A binder to this site on the BnaCnng75790D protein, from a flowering plant, has to cover a helix and the strands beside it, where scattered hydrophobic side chains lie among glutamines, glutamates and threonines. The problem is to bury the greasy parts without leaving their polar neighbours stripped of water and short of partners. All structures and outcomes described here were computed, and none was measured in an assay.

The target sequence, possibly a single domain of the protein, was: MTELGEKSRDISRWSLRGMTALVTGGSKGLGSAVVEELAMLGARVHTCARDETQLQECLLEWQAKGFQVTTSVCDVSSRVQREKLMETVSTLFQGKLNILVSLCTRKDH

The starting binder was a nanobody: QVQLQESGGGLVQPGGSLRLSCAASGFTFSKYIMSWVRQAPGEGREWVSAINSGGSKTYYADSVKGRFTIARDNVKNTLYLLMDSLKSDDTAVYYCARFDPLKWPGVDGFIWGQGTQVTVSS

Folding the sequences together gives this model.
Amino acid sequence: MTELGEKSRDISRWSLRGMTALVTGGSKGLGSAVVEELAMLGARVHTCARDETQLQECLLEWQAKGFQVTTSVCDVSSRVQREKLMETVSTLFQGKLNILVSLCTRKDH
Amino acid sequence: QVQLQESGGGLVQPGGSLRLSCAASGFTFSKYIMSWVRQAPGEGREWVSAINSGGSKTYYADSVKGRFTIARDNVKNTLYLLMDSLKSDDTAVYYCARFDPLKWPGVDGFIWGQGTQVTVSS
Repeated sequence: MTELGEKSRDISRWSLRGMTALVTGGSKGLGSAVVEELAMLGARVHTCARDETQLQECLLEWQAKGFQVTTSVCDVSSRVQREKLMETVSTLFQGKLNILVSLCTRKDH
Repeated sequence: QVQLQESGGGLVQPGGSLRLSCAASGFTFSKYIMSWVRQAPGEGREWVSAINSGGSKTYYADSVKGRFTIARDNVKNTLYLLMDSLKSDDTAVYYCARFDPLKWPGVDGFIWGQGTQVTVSS
């Protein structure tokens, strides 16, 4: 049976309302799970990945769930594309990024 | 300007069918996720269906799954909603909407058409 403490934990899941997050590599696997968890807790999330088709498929599902998520295409191994990503994020969040999750960044490997 | 013009609405009996169309102009239609959204009198907007830019992936709300079919023609820049087995609960204004992946969902995040009225009455 669910205890009161567990119900209190469940209610606190919406406590990220008003928070902003960037998740790199969010179109599959662990990255997409992180995006969904943060959005379910009420955060506004931007995510990126190299595969535009995968991003569109995720975005369709996230929109259907009512999640506040934006996406952009970005290869995070590219300095130029990372710089563009950070400009996009700054604009979306009006200069305030609360949470950064950088998944599976592999430099030149 | 970006413009979306819906058509094909009307009055139909329960169990009937309608085909909605949305003519798009002022942007590269084939690059965007497109959707249908409806608003019944006195209610908020409800996502009905969405389709990816290439047309290969579709989504339907549970309330319309199996009865409605979304399709797009990227040559004619037209979005469609084929509505079968209509029920009184389907009565609403239906909007064609362009989604922008760099904008937050909501009124400011979508470009909307003017809407077309669908009325299902017995």

Residues are numbered sequentially along each chain, not by an antibody scheme. Each mutant was made from the best design so far, the incumbent, and compared with it.

The first mutation, W104K, changed a CDR3 tryptophan that lay against the target's strand residues R44, V45, Q68, V69 and T70 and helix residues L92 and F93. Predicted affinity fell. The mutant could not be placed reliably, but a flexible, charged lysine was presumably a poor substitute for a broad ring on this partly hydrophobic patch.

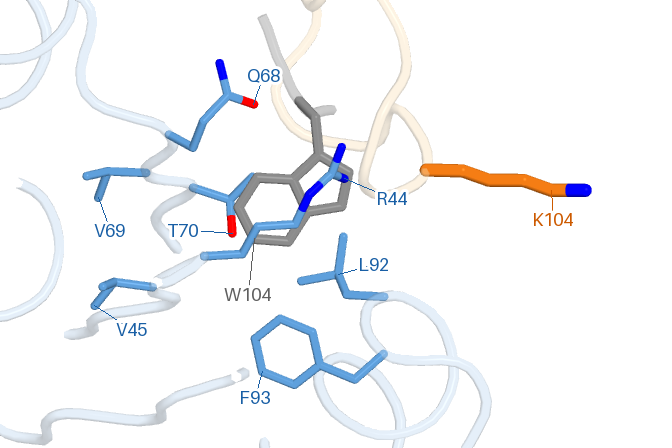
W104K is laid onto the earlier design's pose, with the old side chain gray, the new one orange and target residues including R44, V69, L92 and F93 blue. The close-ups each come from a single predicted structure, whose polar contacts are dashed; the text counts only contacts that most of the models share.

F110Y added a hydroxyl to a CDR3 phenylalanine that only grazed the target's Q63. This mutant scored above the starting design and became the incumbent. The tyrosine formed a hydrogen bond to Q63, which probably helped by giving that amide a partner while keeping the aromatic ring.

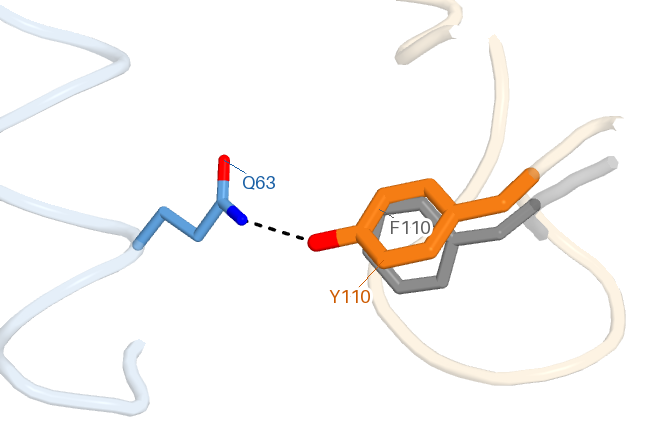
F110Y is shown with the target's Q63.

W104Q put a neutral amide in place of the indole that spanned the target's strands and reached L92 and F93. Predicted affinity fell sharply. No dependable pose emerged, but since glutamine is uncharged, the loss of the ring seemed a better common explanation than lysine's charge.

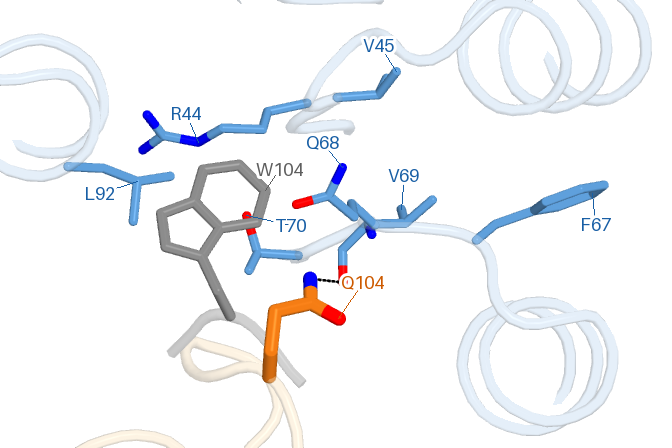
W104Q is shown among target residues including R44, V45, V69 and L92.

The next mutant combined L102Q and W104S in CDR3. The leucine had brushed the target's H46, T70, T71, S72, T88 and L92, next to the tryptophan's patch. The pair scored far below the incumbent, and its binding mode was uncertain. Removing the indole was a likely cause, although the two mutations' shares could not be separated.

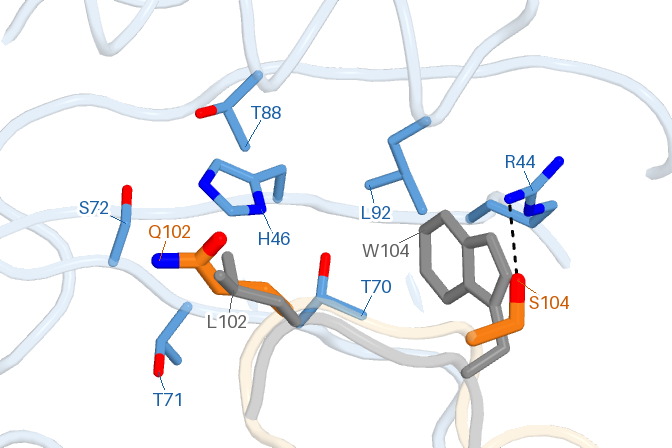
L102Q and W104S are shown with target residues including R44, H46, T70 and L92.

P105T replaced the CDR3 proline that followed the tryptophan and rested on the target's Q68. Predicted affinity fell, and there was no trustworthy structure to inspect. Proline restricts the backbone, so it may have held the loop in a shape that presented the indole well.

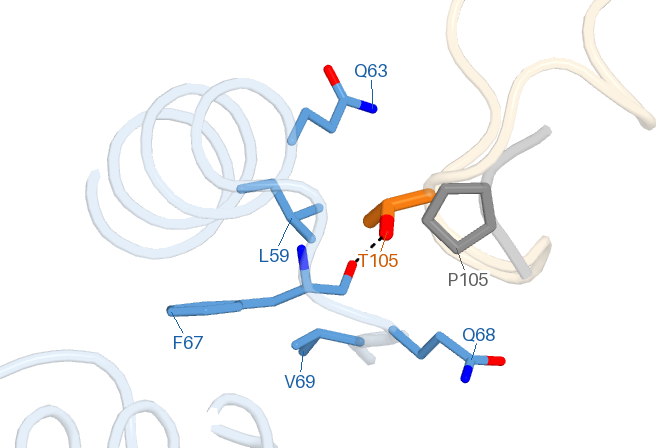
P105T is shown near target residues including Q63, F67 and Q68.

In CDR2, N52F altered an asparagine in light contact with Q56, E57 and L60 on the target helix. The result was a large fall in predicted affinity. Without a reliable pose the reason remained a guess: the phenyl ring may have been too bulky to fit so close to the helix.

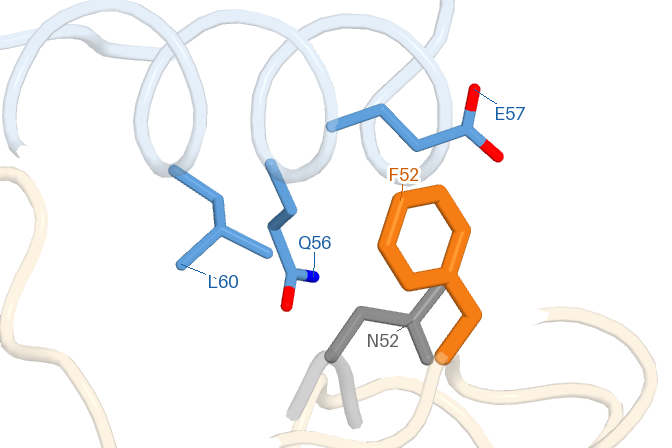
N52F is shown with the target's Q56, E57 and L60.

Two CDR3 mutations, F99L and L102T, then came together. The phenylalanine had leaned on the target's L59 and Q63, while the leucine had skimmed T70, T71, S72 and their surroundings. Predicted affinity rose, and both were carried forward with Y110.

The new L99 kept the same partners, and T102 lightly touched the target's T70, T71, S72 and L92. The binder's P105 gained contact with Q63, but its I33 lost the target's L59, its framework W47 lost A64, and its Y59 lost a hydrogen bond to E61. These contacts did not readily explain the gain. Smaller side chains may have let the loop settle, but neither mutation could be credited alone.

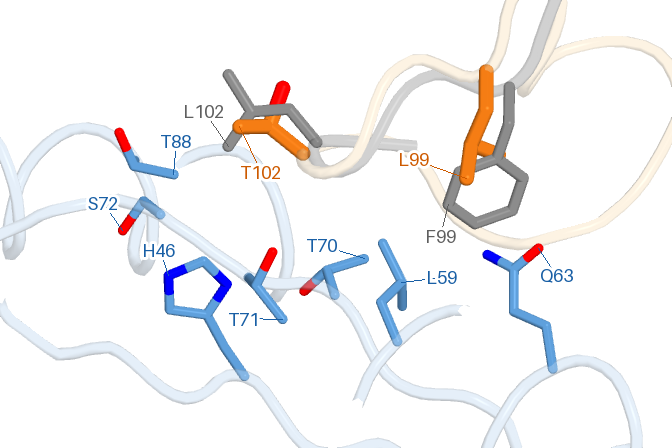
F99L and L102T are shown with target residues including L59, Q63, T70 and S72.

P105T was tried on this new incumbent, where the proline met both Q63 and Q68 of the target. The mutant scored far lower. Again it could not be positioned with confidence, and the outcome fitted the idea that the proline both shaped the loop and supplied packing surface.

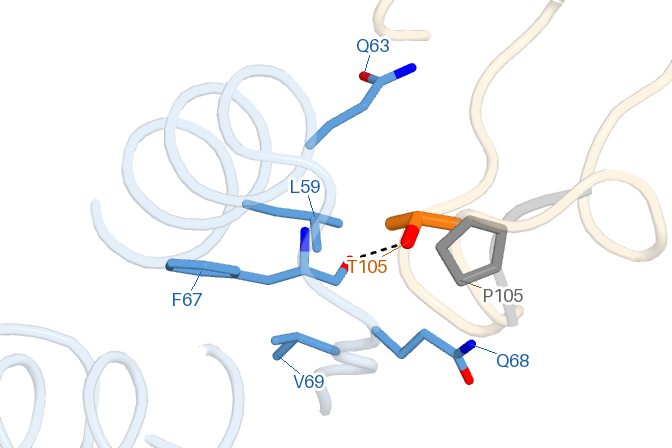
P105T is shown with target residues including L59, Q63 and Q68.

W104Y exchanged one aromatic for another where the tryptophan covered the target's strands, L92 and F93. Predicted affinity fell steeply. Tyrosine retained R44, Q68, V69, T70 and L92 but missed V45 and F93, and the binder's P105 came off the target's Q68. The smaller ring apparently could not span the whole hydrophobic patch.

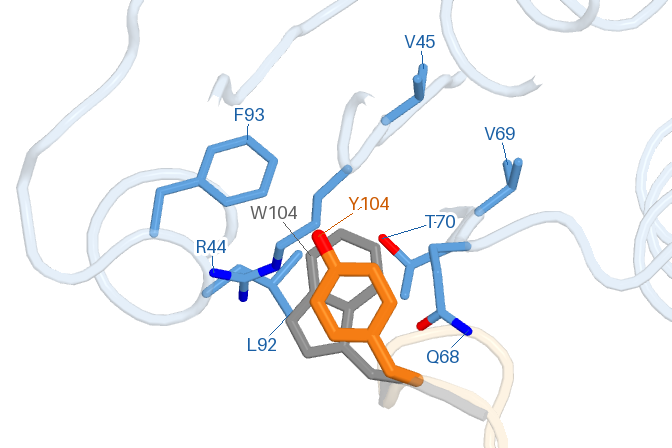
W104Y is shown among target residues including R44, V45, L92 and F93.

K103H changed a CDR3 lysine that made only glancing contact with the target's T70. It scored below the incumbent. Histidine touched T70 just as lightly, so the local contacts offered no explanation, though the binder's L99 lost the target's L59, perhaps through a shift of the loop.

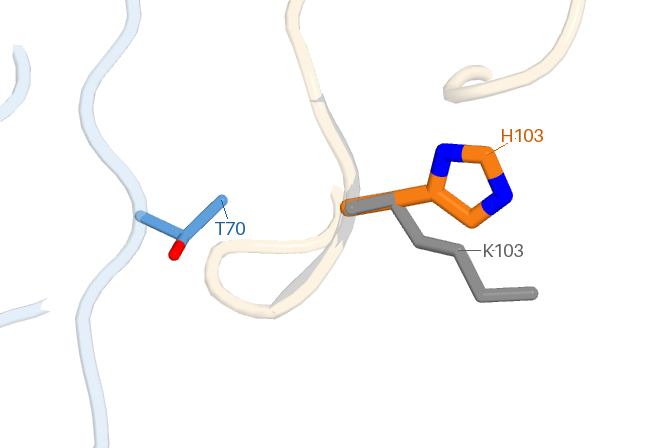
K103H is shown beside the target's T70.

Back in CDR2, Y59T shortened a side chain that lay on L60 and E61 of the target helix. Predicted affinity rose greatly, making this mutant the incumbent. Threonine kept both contacts and added A64. The binder's W47 also regained A64, and its N52 and K57 closed onto L60. Removing the bulky ring probably let this whole face of the nanobody sit more snugly on the helix.

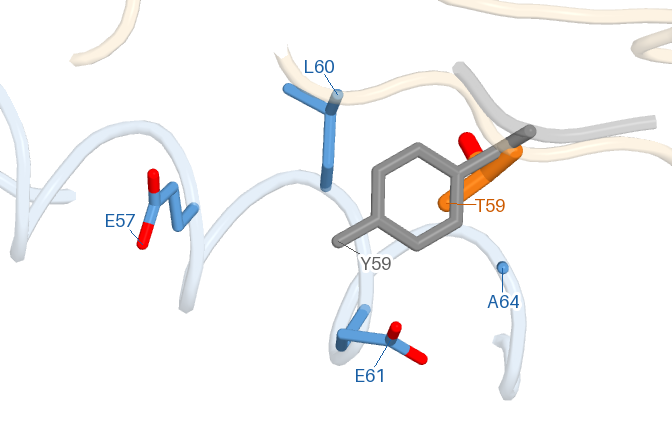
Y59T is shown with the target's E57, L60, E61 and A64.

With T59 in place, W104Y was repeated, the tryptophan still having the same partners on the target's strands and at L92 and F93. Predicted affinity fell. As before, tyrosine missed V45 and F93, and the binder's P105 lost Q68, suggesting that a better fit at the helix had not removed the need for the larger ring.

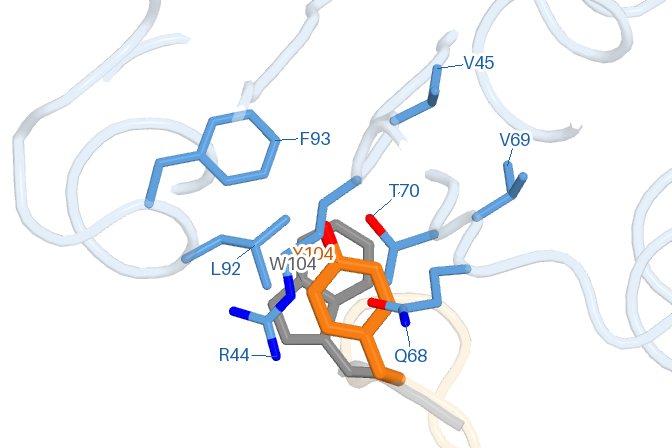
W104Y is shown with target residues including V45, Q68, V69 and F93.

S53Y replaced a CDR2 serine that was hydrogen-bonded to the target's Q56 through both backbone and side chain. The mutant scored below the incumbent. The backbone bond survived, but the side-chain bond gave way to packing against Q56, and the binder's T59 lost the target's A64. Extra surface seemed a poor trade for a well-placed small hydroxyl.

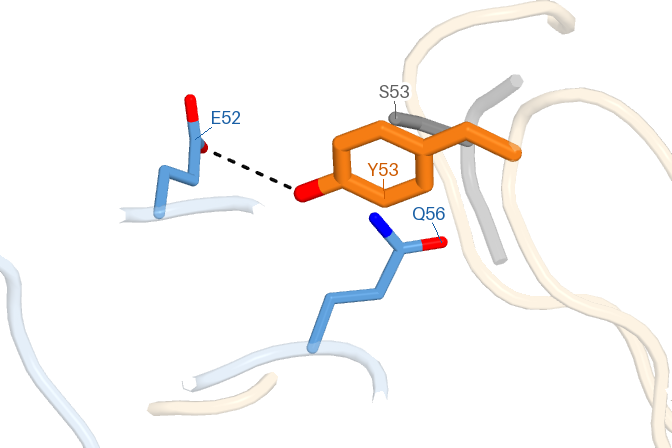
S53Y is shown with the target's E52 and Q56.

W104S, now made alone, removed the ring that stretched from the target's R44 and V45 to L92 and F93. Predicted affinity fell. Serine made a hydrogen bond to R44 but kept none of the packing, and that polar contact presumably could not repay the lost burial.

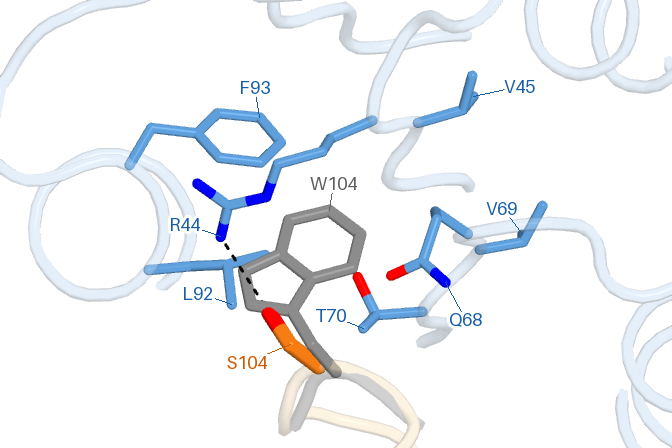
W104S is shown among target residues including R44, V45, T70 and F93.

S53K introduced a positive charge at the CDR2 serine that bonded to the target's Q56. It scored below the incumbent. Lysine kept the backbone bond, lay against Q56 and formed a salt bridge with the target's E52. Like tyrosine, however, it gave up the side-chain hydrogen bond, which may have been worth more than an ion pair on a flexible arm.

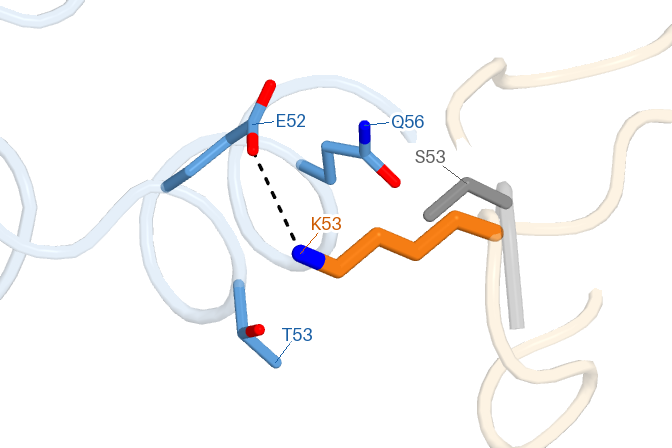
S53K is shown with the target's E52, T53 and Q56.

T59Y and T102N were made together. The CDR2 threonine had sat on the target's L60, E61 and A64, and the CDR3 threonine had grazed T70, T71, S72 and L92. The mutant scored far below the incumbent. Both new residues kept those partners, but the binder's K57 lost its packing against L60 and E61, while its I33 gained the target's L59. This fitted the idea that tyrosine hindered its neighbours' approach to the helix, though T102N may also have contributed.

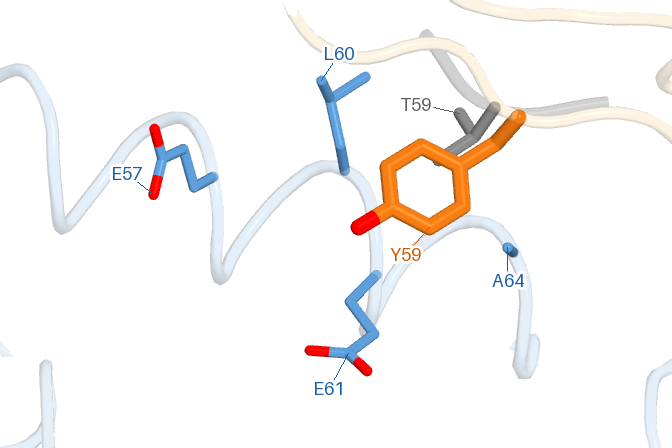
T59Y is shown with the target's E57, L60, E61 and A64.

The best design overall carried Y59T, F99L, L102T and F110Y. Its predicted affinity was far above that of the start, and its interface was modelled with confidence. Its sequence was: QVQLQESGGGLVQPGGSLRLSCAASGFTFSKYIMSWVRQAPGEGREWVSAINSGGSKTTYADSVKGRFTIARDNVKNTLYLLMDSLKSDDTAVYYCARLDPTKWPGVDGYIWGQGTQVTVSS

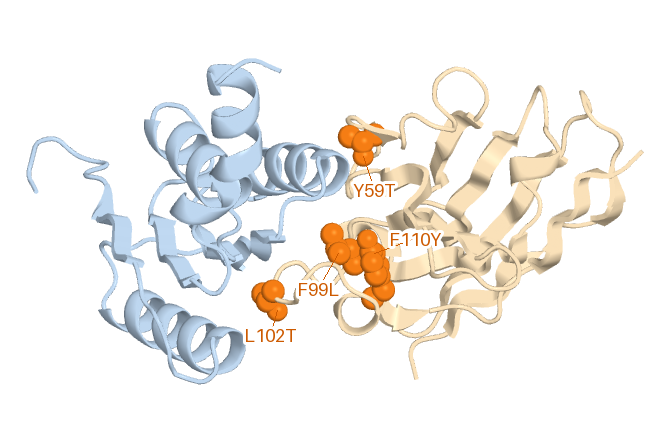
The whole final complex is shown with the target pale blue, the binder pale orange and the side chains that differ from the start as orange spheres.

The predictions favored a binder that gripped the target's strands with CDR3 and fitted CDR2 closely to the helix. On the strands, that meant tryptophan at binder position 104, large enough to reach the target's V45 and F93, with proline at 105 beside it. The binder's P101, never mutated, made a backbone hydrogen bond to the target's T71.

On the helix, they favored compact side chains: threonine at 59, asparagine at 52 and serine at 53, the serine bonding to the target's Q56. Around these, the binder's I33 and K57 covered the target's L60, K57 formed a salt bridge with E61, and W47 met A64. Leucine at 99 and threonine at 102 were favored as a pair. Tyrosine was preferred at 110, although its hydrogen bond to Q63 was not among the final design's main contacts.

The predictions argued against shrinking W104, putting threonine at 105 or histidine at 103, and adding bulk at 52, 53 or 59, even where a larger residue offered a new contact.